# Minibinder substitutions against a Crp/Fnr family transcriptional regulator from Pediococcus acidilactici

Target sequence: MYFLKEGHVKVTAMNAEGDLTYLSFLTPQAIFPLRGILNGEEYCYNSIAITDLEVYIVPVTEIRRVIIHNYACLVSFIQRMERLIERTTSLIEQTTSSNATQRVCQVLSGLKAEYGQKRGTVRQIPFQILLKDLAVLSGTTTETVTTVVKQLQQQNKIRYSRKLISFI

Starting binder: GYYRLRPPLTESNPEEAIQDAVAEGLDISPLSEEEMLAEYAELLAKRQGESKPKPVTLEEFLQSVDWH

Predicted complex (target, then binder):
Amino acid sequence: MYFLKEGHVKVTAMNAEGDLTYLSFLTPQAIFPLRGILNGEEYCYNSIAITDLEVYIVPVTEIRRVIIHNYACLVSFIQRMERLIERTTSLIEQTTSSNATQRVCQVLSGLKAEYGQKRGTVRQIPFQILLKDLAVLSGTTTETVTTVVKQLQQQNKIRYSRKLISFI
Amino acid sequence: GYYRLRPPLTESNPEEAIQDAVAEGLDISPLSEEEMLAEYAELLAKRQGESKPKPVTLEEFLQSVDWH
């Protein structure tokens, strides 16, 4: 299994038609894959390096041994699984309860909070994000995302250039 | 064992890039558990703005990482 020391990874899943149905960003201190540690189940996501990477390879057998023999590690591992379930549930609830424009703005606010870095007078996400990535994250169409991004740029609230998002 | 790896930048899947680099022996170096944990402690100290890293056990490492 791998520990991400430096760089960023985009994790995706697709349905049978080839549509992007899941998207997540891995940042430094991510350890992956979660699956197969306890029961050896195979789980298939597509992962794309979106920057240069530096990783550690860690032995699954030693990691598993520590988790199953250390109560605090096992509880922490279970709590992480609960948080992953909660994030998935929240995405489903947002898609059914909010309008598309509101969801795009909420996603942008979340990305700013989680990944935004100071770049002079603005905060910038330090990796490229596609408009279709924003569409998956917000549960809407690329056309709707494009419209919202253009409106926010016209209002001088964001800049989207060369696939980089800056918050003014 | 533990290994440090710097996969070549590609547009391919990072799992594939890592597997290919391991299979070809490219930019891979072995390290002990103690060396890996010491490097992680330095990373934490730098990220937290501390001048001196605090020792980290494997149990503490596993409780602090972001599982995916």

All structures and binding outcomes here were computed, and none was measured experimentally.

## Trial 1: L62M, Q63A and V65E

With L62M, Q63A and V65E, the binder ranked worse than the starting design, which remained the incumbent. In a changed pose, Met62 on the third helix kept target Ile63 and Val66 and added Phe3, Cys73 and Arg80, while Ala63 lost target Cys73. Glu65 exchanged valine's packing on target Phe3 and Ile31 for a salt bridge to Arg83. That lost hydrophobic cover may have mattered, but no substitution was isolated.

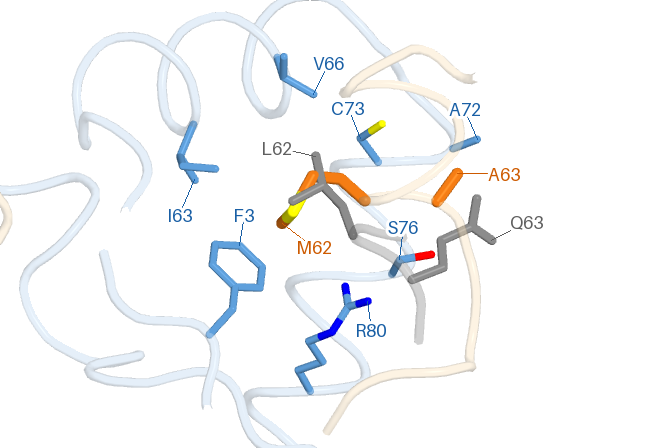
L62M and Q63A near target Phe3, Ile63, Val66 and Cys73, with old side chains gray, new ones orange and target residues blue. Dashes in these pictures mark polar contacts in a single prediction; the text follows the consensus of the predictions, so the two can differ.

## Trial 2: E33Y

E33Y caused a large predicted loss. Glu33, on the binder's second helix, had sat near the like charge of target Glu62. Removing that repulsion might seem helpful, yet the tyrosine variant could not be placed reliably on the target. The contacts did not explain why.

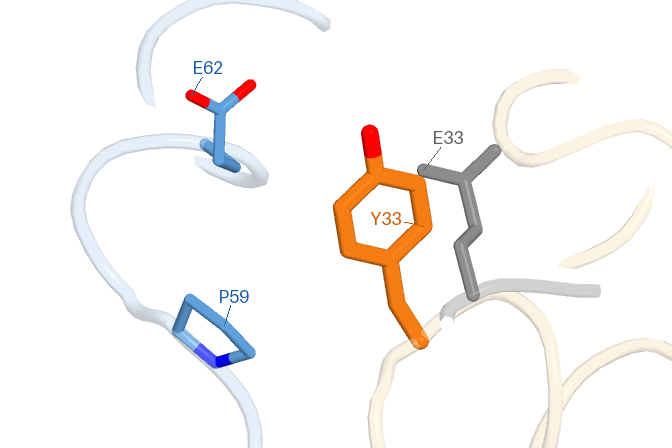
E33Y beside target Pro59 and Glu62.

## Trial 3: R47K

R47K left predicted binding essentially unchanged and was not kept. Arg47 on the second helix had rested against target Gln29, which the shorter lysine only grazed, suggesting that this contact contributed little.

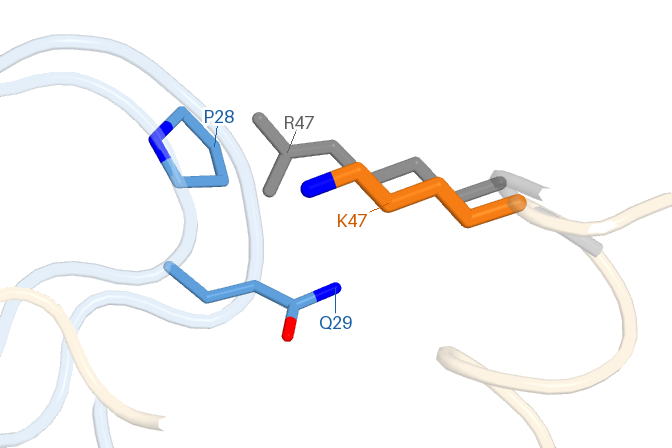
R47K beside target Pro28 and Gln29.

## Trial 4: E11Q

The predicted effect of E11Q was neutral, and the incumbent stayed. The binder's loop residue Glu11 had no consistent partner, and glutamine merely brushed target Tyr2. Binder Pro7 and Leu9 gained packing while Glu39 lost its salt bridge to target Lys5, changes that may have offset each other.

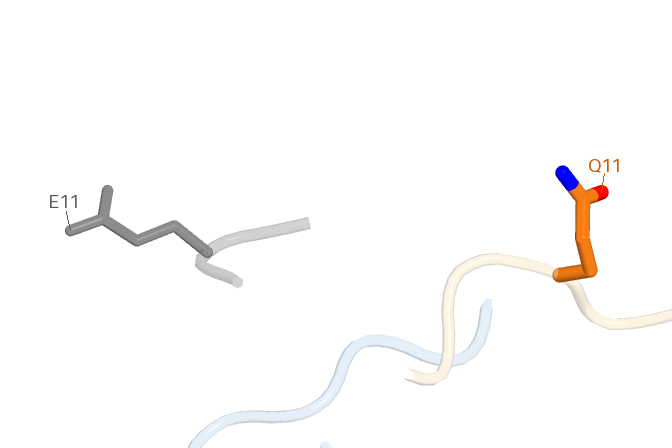
E11Q with the old binder laid onto the new pose and no target residue close enough to draw.

## Trial 5: R4Q

R4Q was computed to be unfavorable. Both side chains lay against target Tyr56 from the binder's strand. Elsewhere, binder Ile18 gained target Ile57 and Glu59 lost target Asn70. Arginine's longer, positively charged side chain may suit the aromatic ring better, although the contacts alone did not settle this.

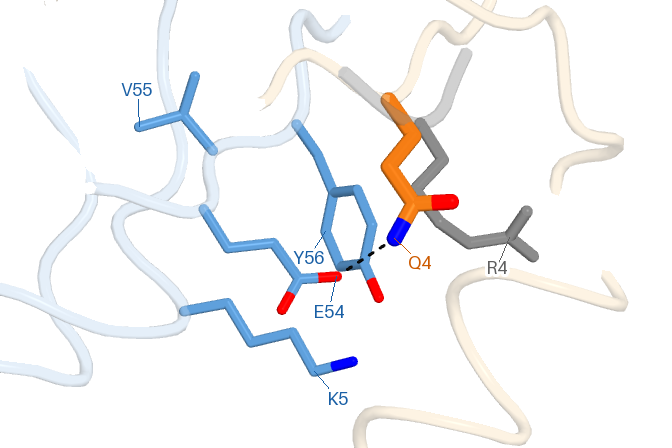
R4Q near target Lys5, Glu54, Val55 and Tyr56.

## Trial 6: Y3I, P14F and V65F

Combining Y3I, P14F and V65F made predicted binding far weaker, and no dependable pose emerged. Binder Tyr3 had paired backbones with target Ile57 and packed against it, Pro14 had skimmed Ile48 and Ala49, and Val65 had covered Phe3 and Ile31. Reshaping two established contacts may have spoiled the fit, but the cause could not be narrowed to one substitution.

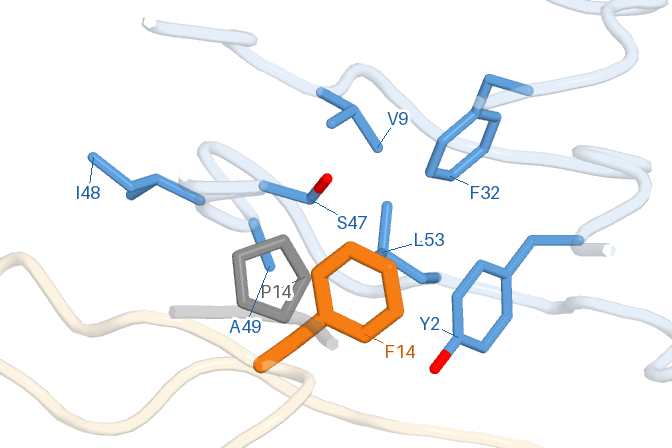
P14F near target Tyr2, Val9, Phe32, Ile48 and Ala49.

## Trial 7: Y40F

Y40F ranked worse than the incumbent. Phenylalanine preserved the second helix's contact with target Phe3, and binder Pro14, Ile18 and Trp67 even gained packing. The missing hydroxyl evidently mattered to the prediction, for a reason the contacts did not reveal.

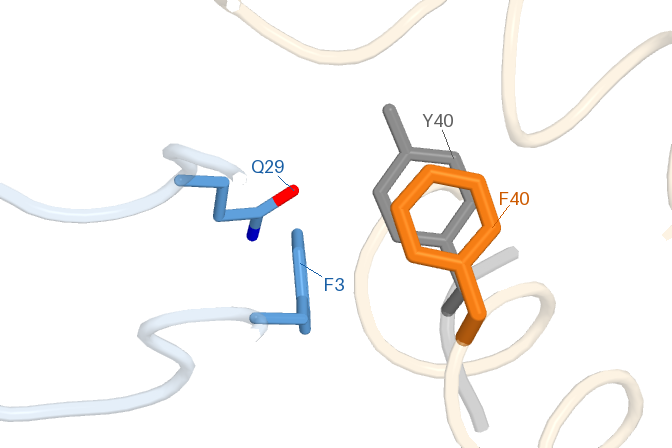
Y40F beside target Phe3 and Gln29.

## Trial 8: R4G

The predicted effect of R4G was strongly negative, leaving the pose uncertain. Glycine removed the side chain that had lain on target Tyr56, and its flexibility may also have loosened the binder's strand. Together with R4Q, this suggested a preference for arginine here.

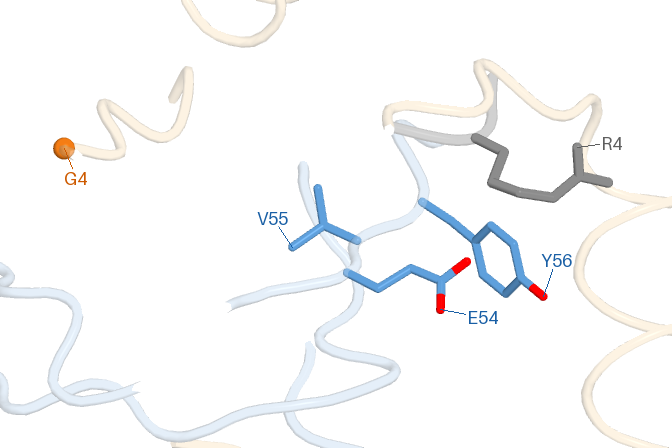
R4G near target Glu54, Val55 and Tyr56, with the variant laid onto the earlier pose.

## Trial 9: R6Y, P7D and Q63I

R6Y, P7D and Q63I together gave a predicted gain, and this design became the incumbent. Binder Tyr6 replaced a salt bridge to target Glu54 with a hydrogen bond and kept the packing. Asp7 formed a backbone hydrogen bond with target Leu53, though it approached the like charge of Asp52. Unlike proline, it has an amide hydrogen to offer for strand pairing. Binder Ile63 kept target Ala72 and Cys73 and added Ser76. This trial alone could not divide the credit.

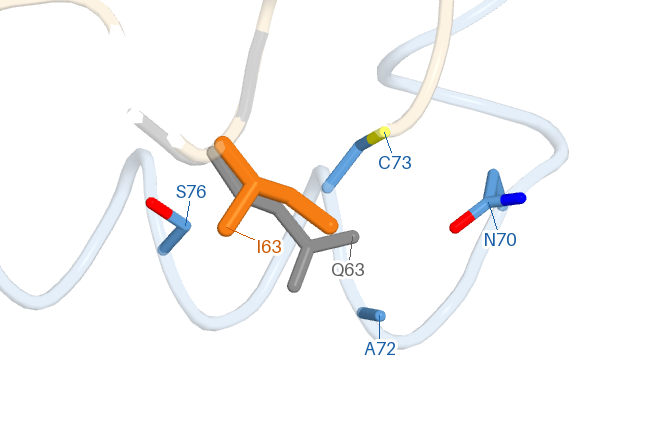
Q63I near target Asn70, Ala72, Cys73 and Ser76.

## Trial 10: G1A, L5E and S12Y

Predicted binding was much weaker with G1A, L5E and S12Y, and the complex had no trustworthy pose. Binder Gly1 had been peripheral, Ser12 had made a backbone hydrogen bond to target Tyr2, and Leu5 had both paired with and packed on target Val55. A charge against that hydrophobic residue was a plausible cause, but it was not tested alone.

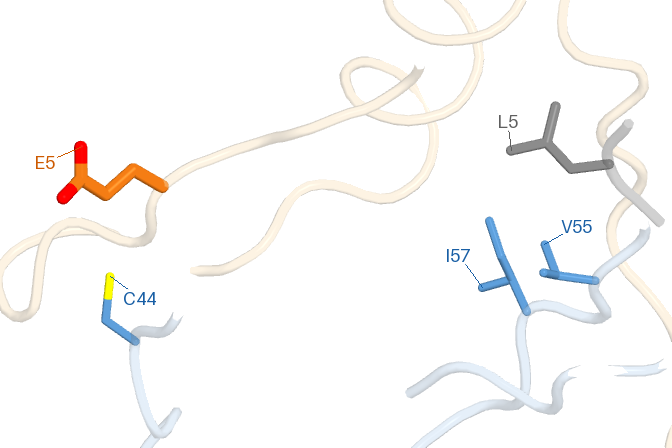
L5E near target Cys44, Val55 and Ile57, with the variant laid onto the earlier pose.

## Trial 11: R4K, R47Y and F61D

The design carrying R4K, R47Y and F61D ranked far worse and could not be positioned with confidence. Binder Arg4 had contacted target Tyr56, Arg47 had only just reached Gln29, and Phe61 on the third helix had packed against Phe3. Aspartate is a poor stand-in for an aromatic contact, though the other substitutions may have contributed.

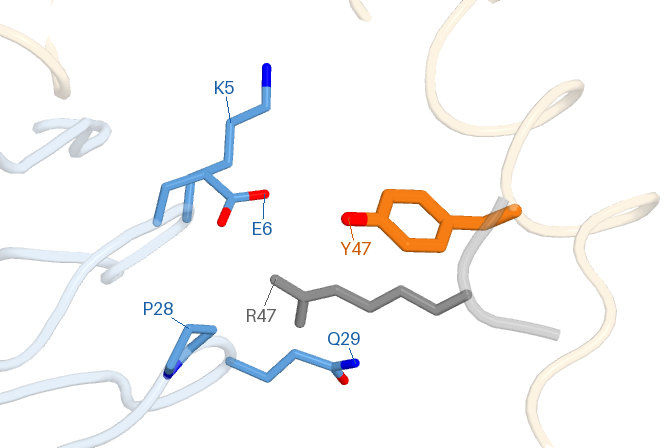
R47Y near target Lys5, Glu6, Pro28 and Gln29, with the variant laid onto the earlier pose.

## Trial 12: D7I

D7I was computed to be favorable and was carried into the new incumbent. Isoleucine kept the backbone pairing with target Leu53, packed against Ala49 and Leu53, and removed the negative charge beside Asp52. The gain probably came from relieving that repulsion and adding a hydrophobic, β-branched side chain well suited to a strand.

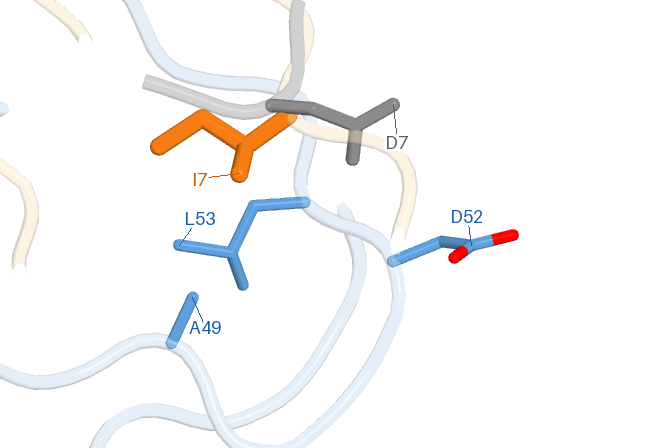
D7I beside target Ala49, Asp52 and Leu53.

## Trial 13: L43M

L43M made no appreciable predicted difference and was not retained. Binder Leu43 had lightly touched target Phe3 and Lys5, whereas methionine packed on both and on Gln29. Binder Arg47 gained a hydrogen bond to target Gln29, while Leu58 lost target Val66. Closer packing at this site brought no net benefit.

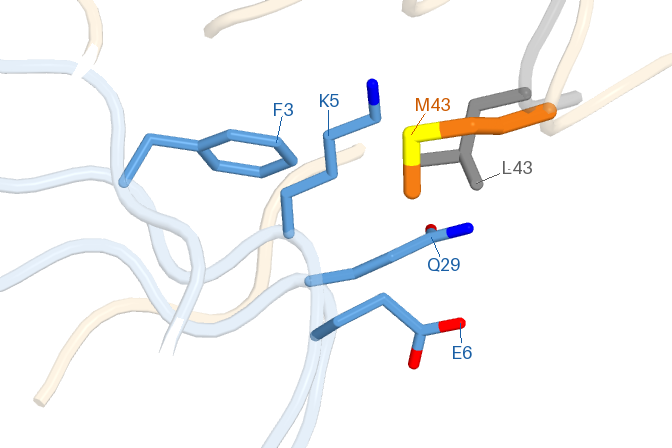
L43M near target Phe3, Lys5, Glu6 and Gln29.

## Trial 14: P14I, E39S and L62F

A large predicted loss followed P14I, E39S and L62F. Binder Ile14 took up the site at target Val9, Phe32, Ser47 and Leu53 that Ile18 occupied in the incumbent, and binder Glu15 and Glu16 lost target Ile48 and Ala49. Ser39 reduced the salt bridge with target Lys5 to a hydrogen bond, while Phe62 added target Ile31 and Val58. The rearranged loop or the lost charge pair may have outweighed the new contacts, but their effects were not separable.

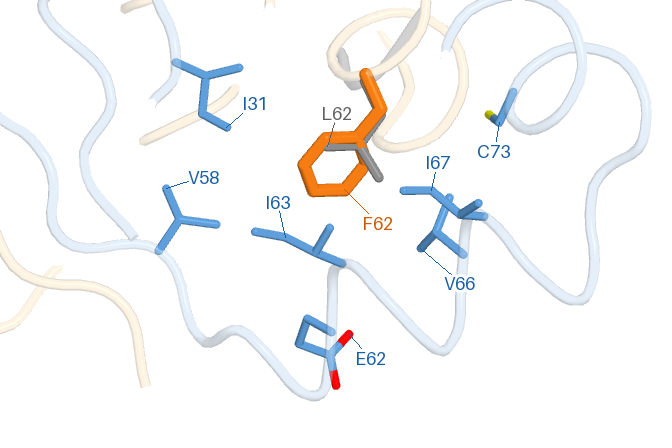
L62F near target Ile31, Val58, Ile63 and Val66.

## Trial 15: Y6R

The reversion Y6R had a negative predicted effect. Arginine restored the salt bridge to target Glu54 but gave up tyrosine's packing on Leu53, and binder Leu58 lost target Val66. This isolated a benefit of Tyr6, whose ring apparently suited this strand better than a charge pair did.

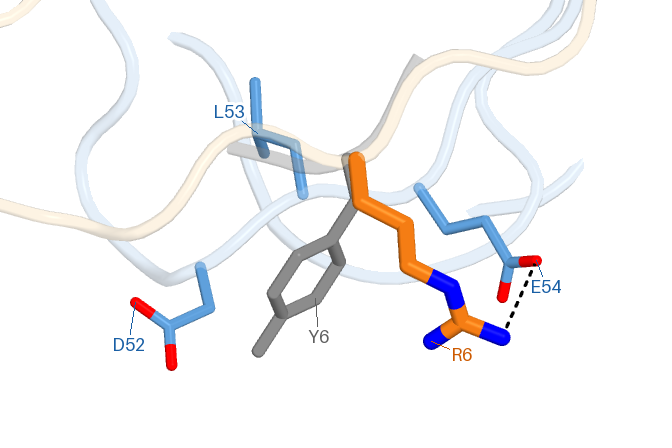
Y6R beside target Asp52, Leu53 and Glu54.

## Trial 16: Y2A, Y3K and L5F

Y2A, Y3K and L5F were jointly computed to be highly unfavorable, with no reliable binding arrangement. Binder Tyr2 had covered target Val58 and Pro59, while Tyr3 and Leu5 had paired with Ile57 and Val55 and packed against them. Removing a ring, introducing a charge and adding bulk could each have disturbed this hydrophobic stretch.

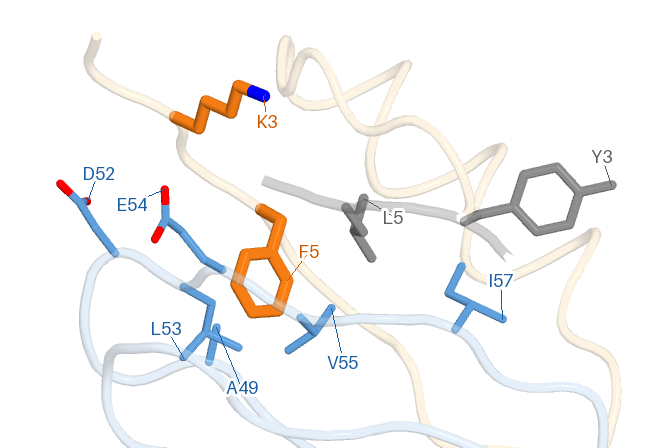
L5F and Y3K near target Leu53, Val55 and Ile57, with the variant laid onto the earlier pose.

## Trial 17: R4S, I18M and V65I

With R4S, I18M and V65I, the binder ranked far below the incumbent. Ser4 still touched target Tyr56, and Ile65 added target Gln29 and Ala30. Met18, on the first helix, kept target Tyr2 but left Val9, Phe32, Ser47 and Leu53 for Val55 and Ile57. Binder Glu15 and Glu16 again lost their partners. Vacating that site and removing Arg4 were both plausible causes.

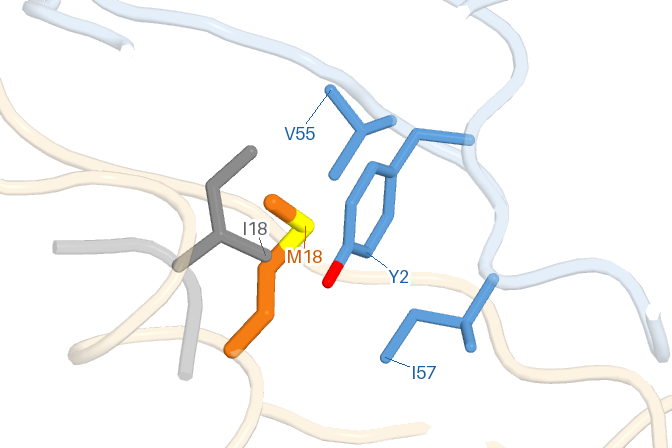
I18M near target Tyr2, Val55 and Ile57, with the old binder laid onto the new pose.

## Trial 18: I63Q

Reverting with I63Q left the ranking about level, so Ile63 stayed. Glutamine kept target Ala72 and Cys73 but lacked the backbone hydrogen bond to Ser76, and binder Leu58 lost target Val66. This suggested that Q63I had contributed little to the earlier predicted gain.

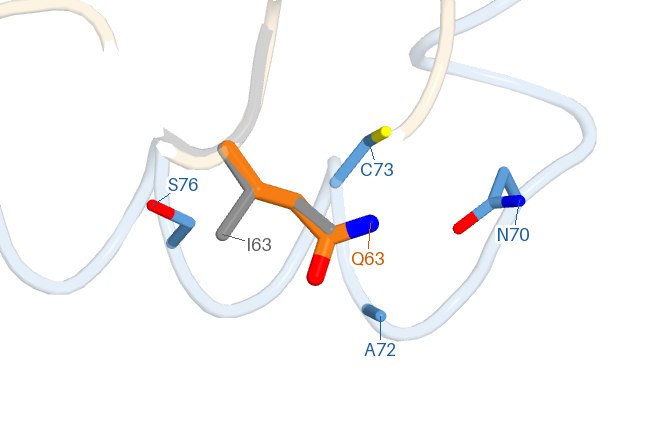
I63Q near target Asn70, Ala72, Cys73 and Ser76.

## Final design

The best design came from trial 12 and differed from the start by R6Y, P7I and Q63I. It ranked far better than the starting binder and had a confidently predicted interface.

Final binder: GYYRLYIPLTESNPEEAIQDAVAEGLDISPLSEEEMLAEYAELLAKRQGESKPKPVTLEEFLISVDWH

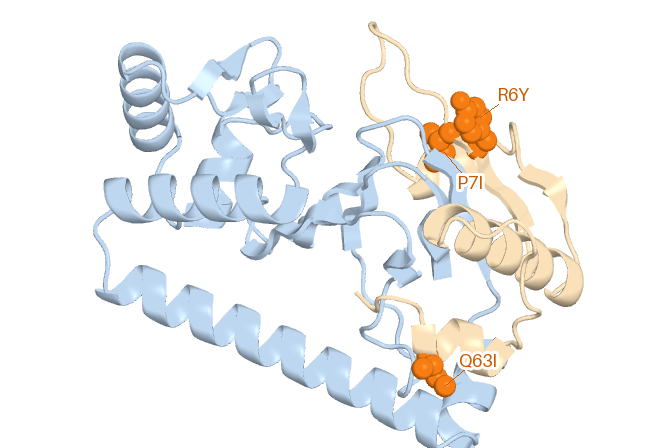
The final complex, with the target pale blue, the binder pale orange and side chains that differ from the start as orange spheres.

## What the target wants from a binder

The predictions favored a binder strand paired along target Leu53, Val55 and Ile57. The clearest preferences were arginine at binder position 4 against target Tyr56, tyrosine at 6 over Leu53 and Glu54, and hydrophobic isoleucine at 7, with its backbone available for pairing. Binder Tyr2, Tyr3 and Leu5 supplied further packing, and Ile18 filled the site at target Val9 and Phe32, although these four were changed only in combinations.

On the binder's helices, the predictions favored keeping Glu33 and Tyr40. Glu39 paired with target Lys5, and hydrophobic Phe61, Leu62 and Val65 covered target Phe3, Ile31, Ile63 and Val66. The tail, never varied, set Trp67 among hydrophobic target residues and Asp66 against target Arg80. Binder positions 11, 43, 47 and 63 tolerated the single substitutions tried.

The predictions disfavored replacing Arg4 and placing an acid at position 7 beside target Asp52. Combinations that put charges at hydrophobic positions 3, 5, 61 or 65, or displaced the contacts around Ile18, also ranked worse. An added salt bridge or extra packing did not by itself ensure stronger predicted binding.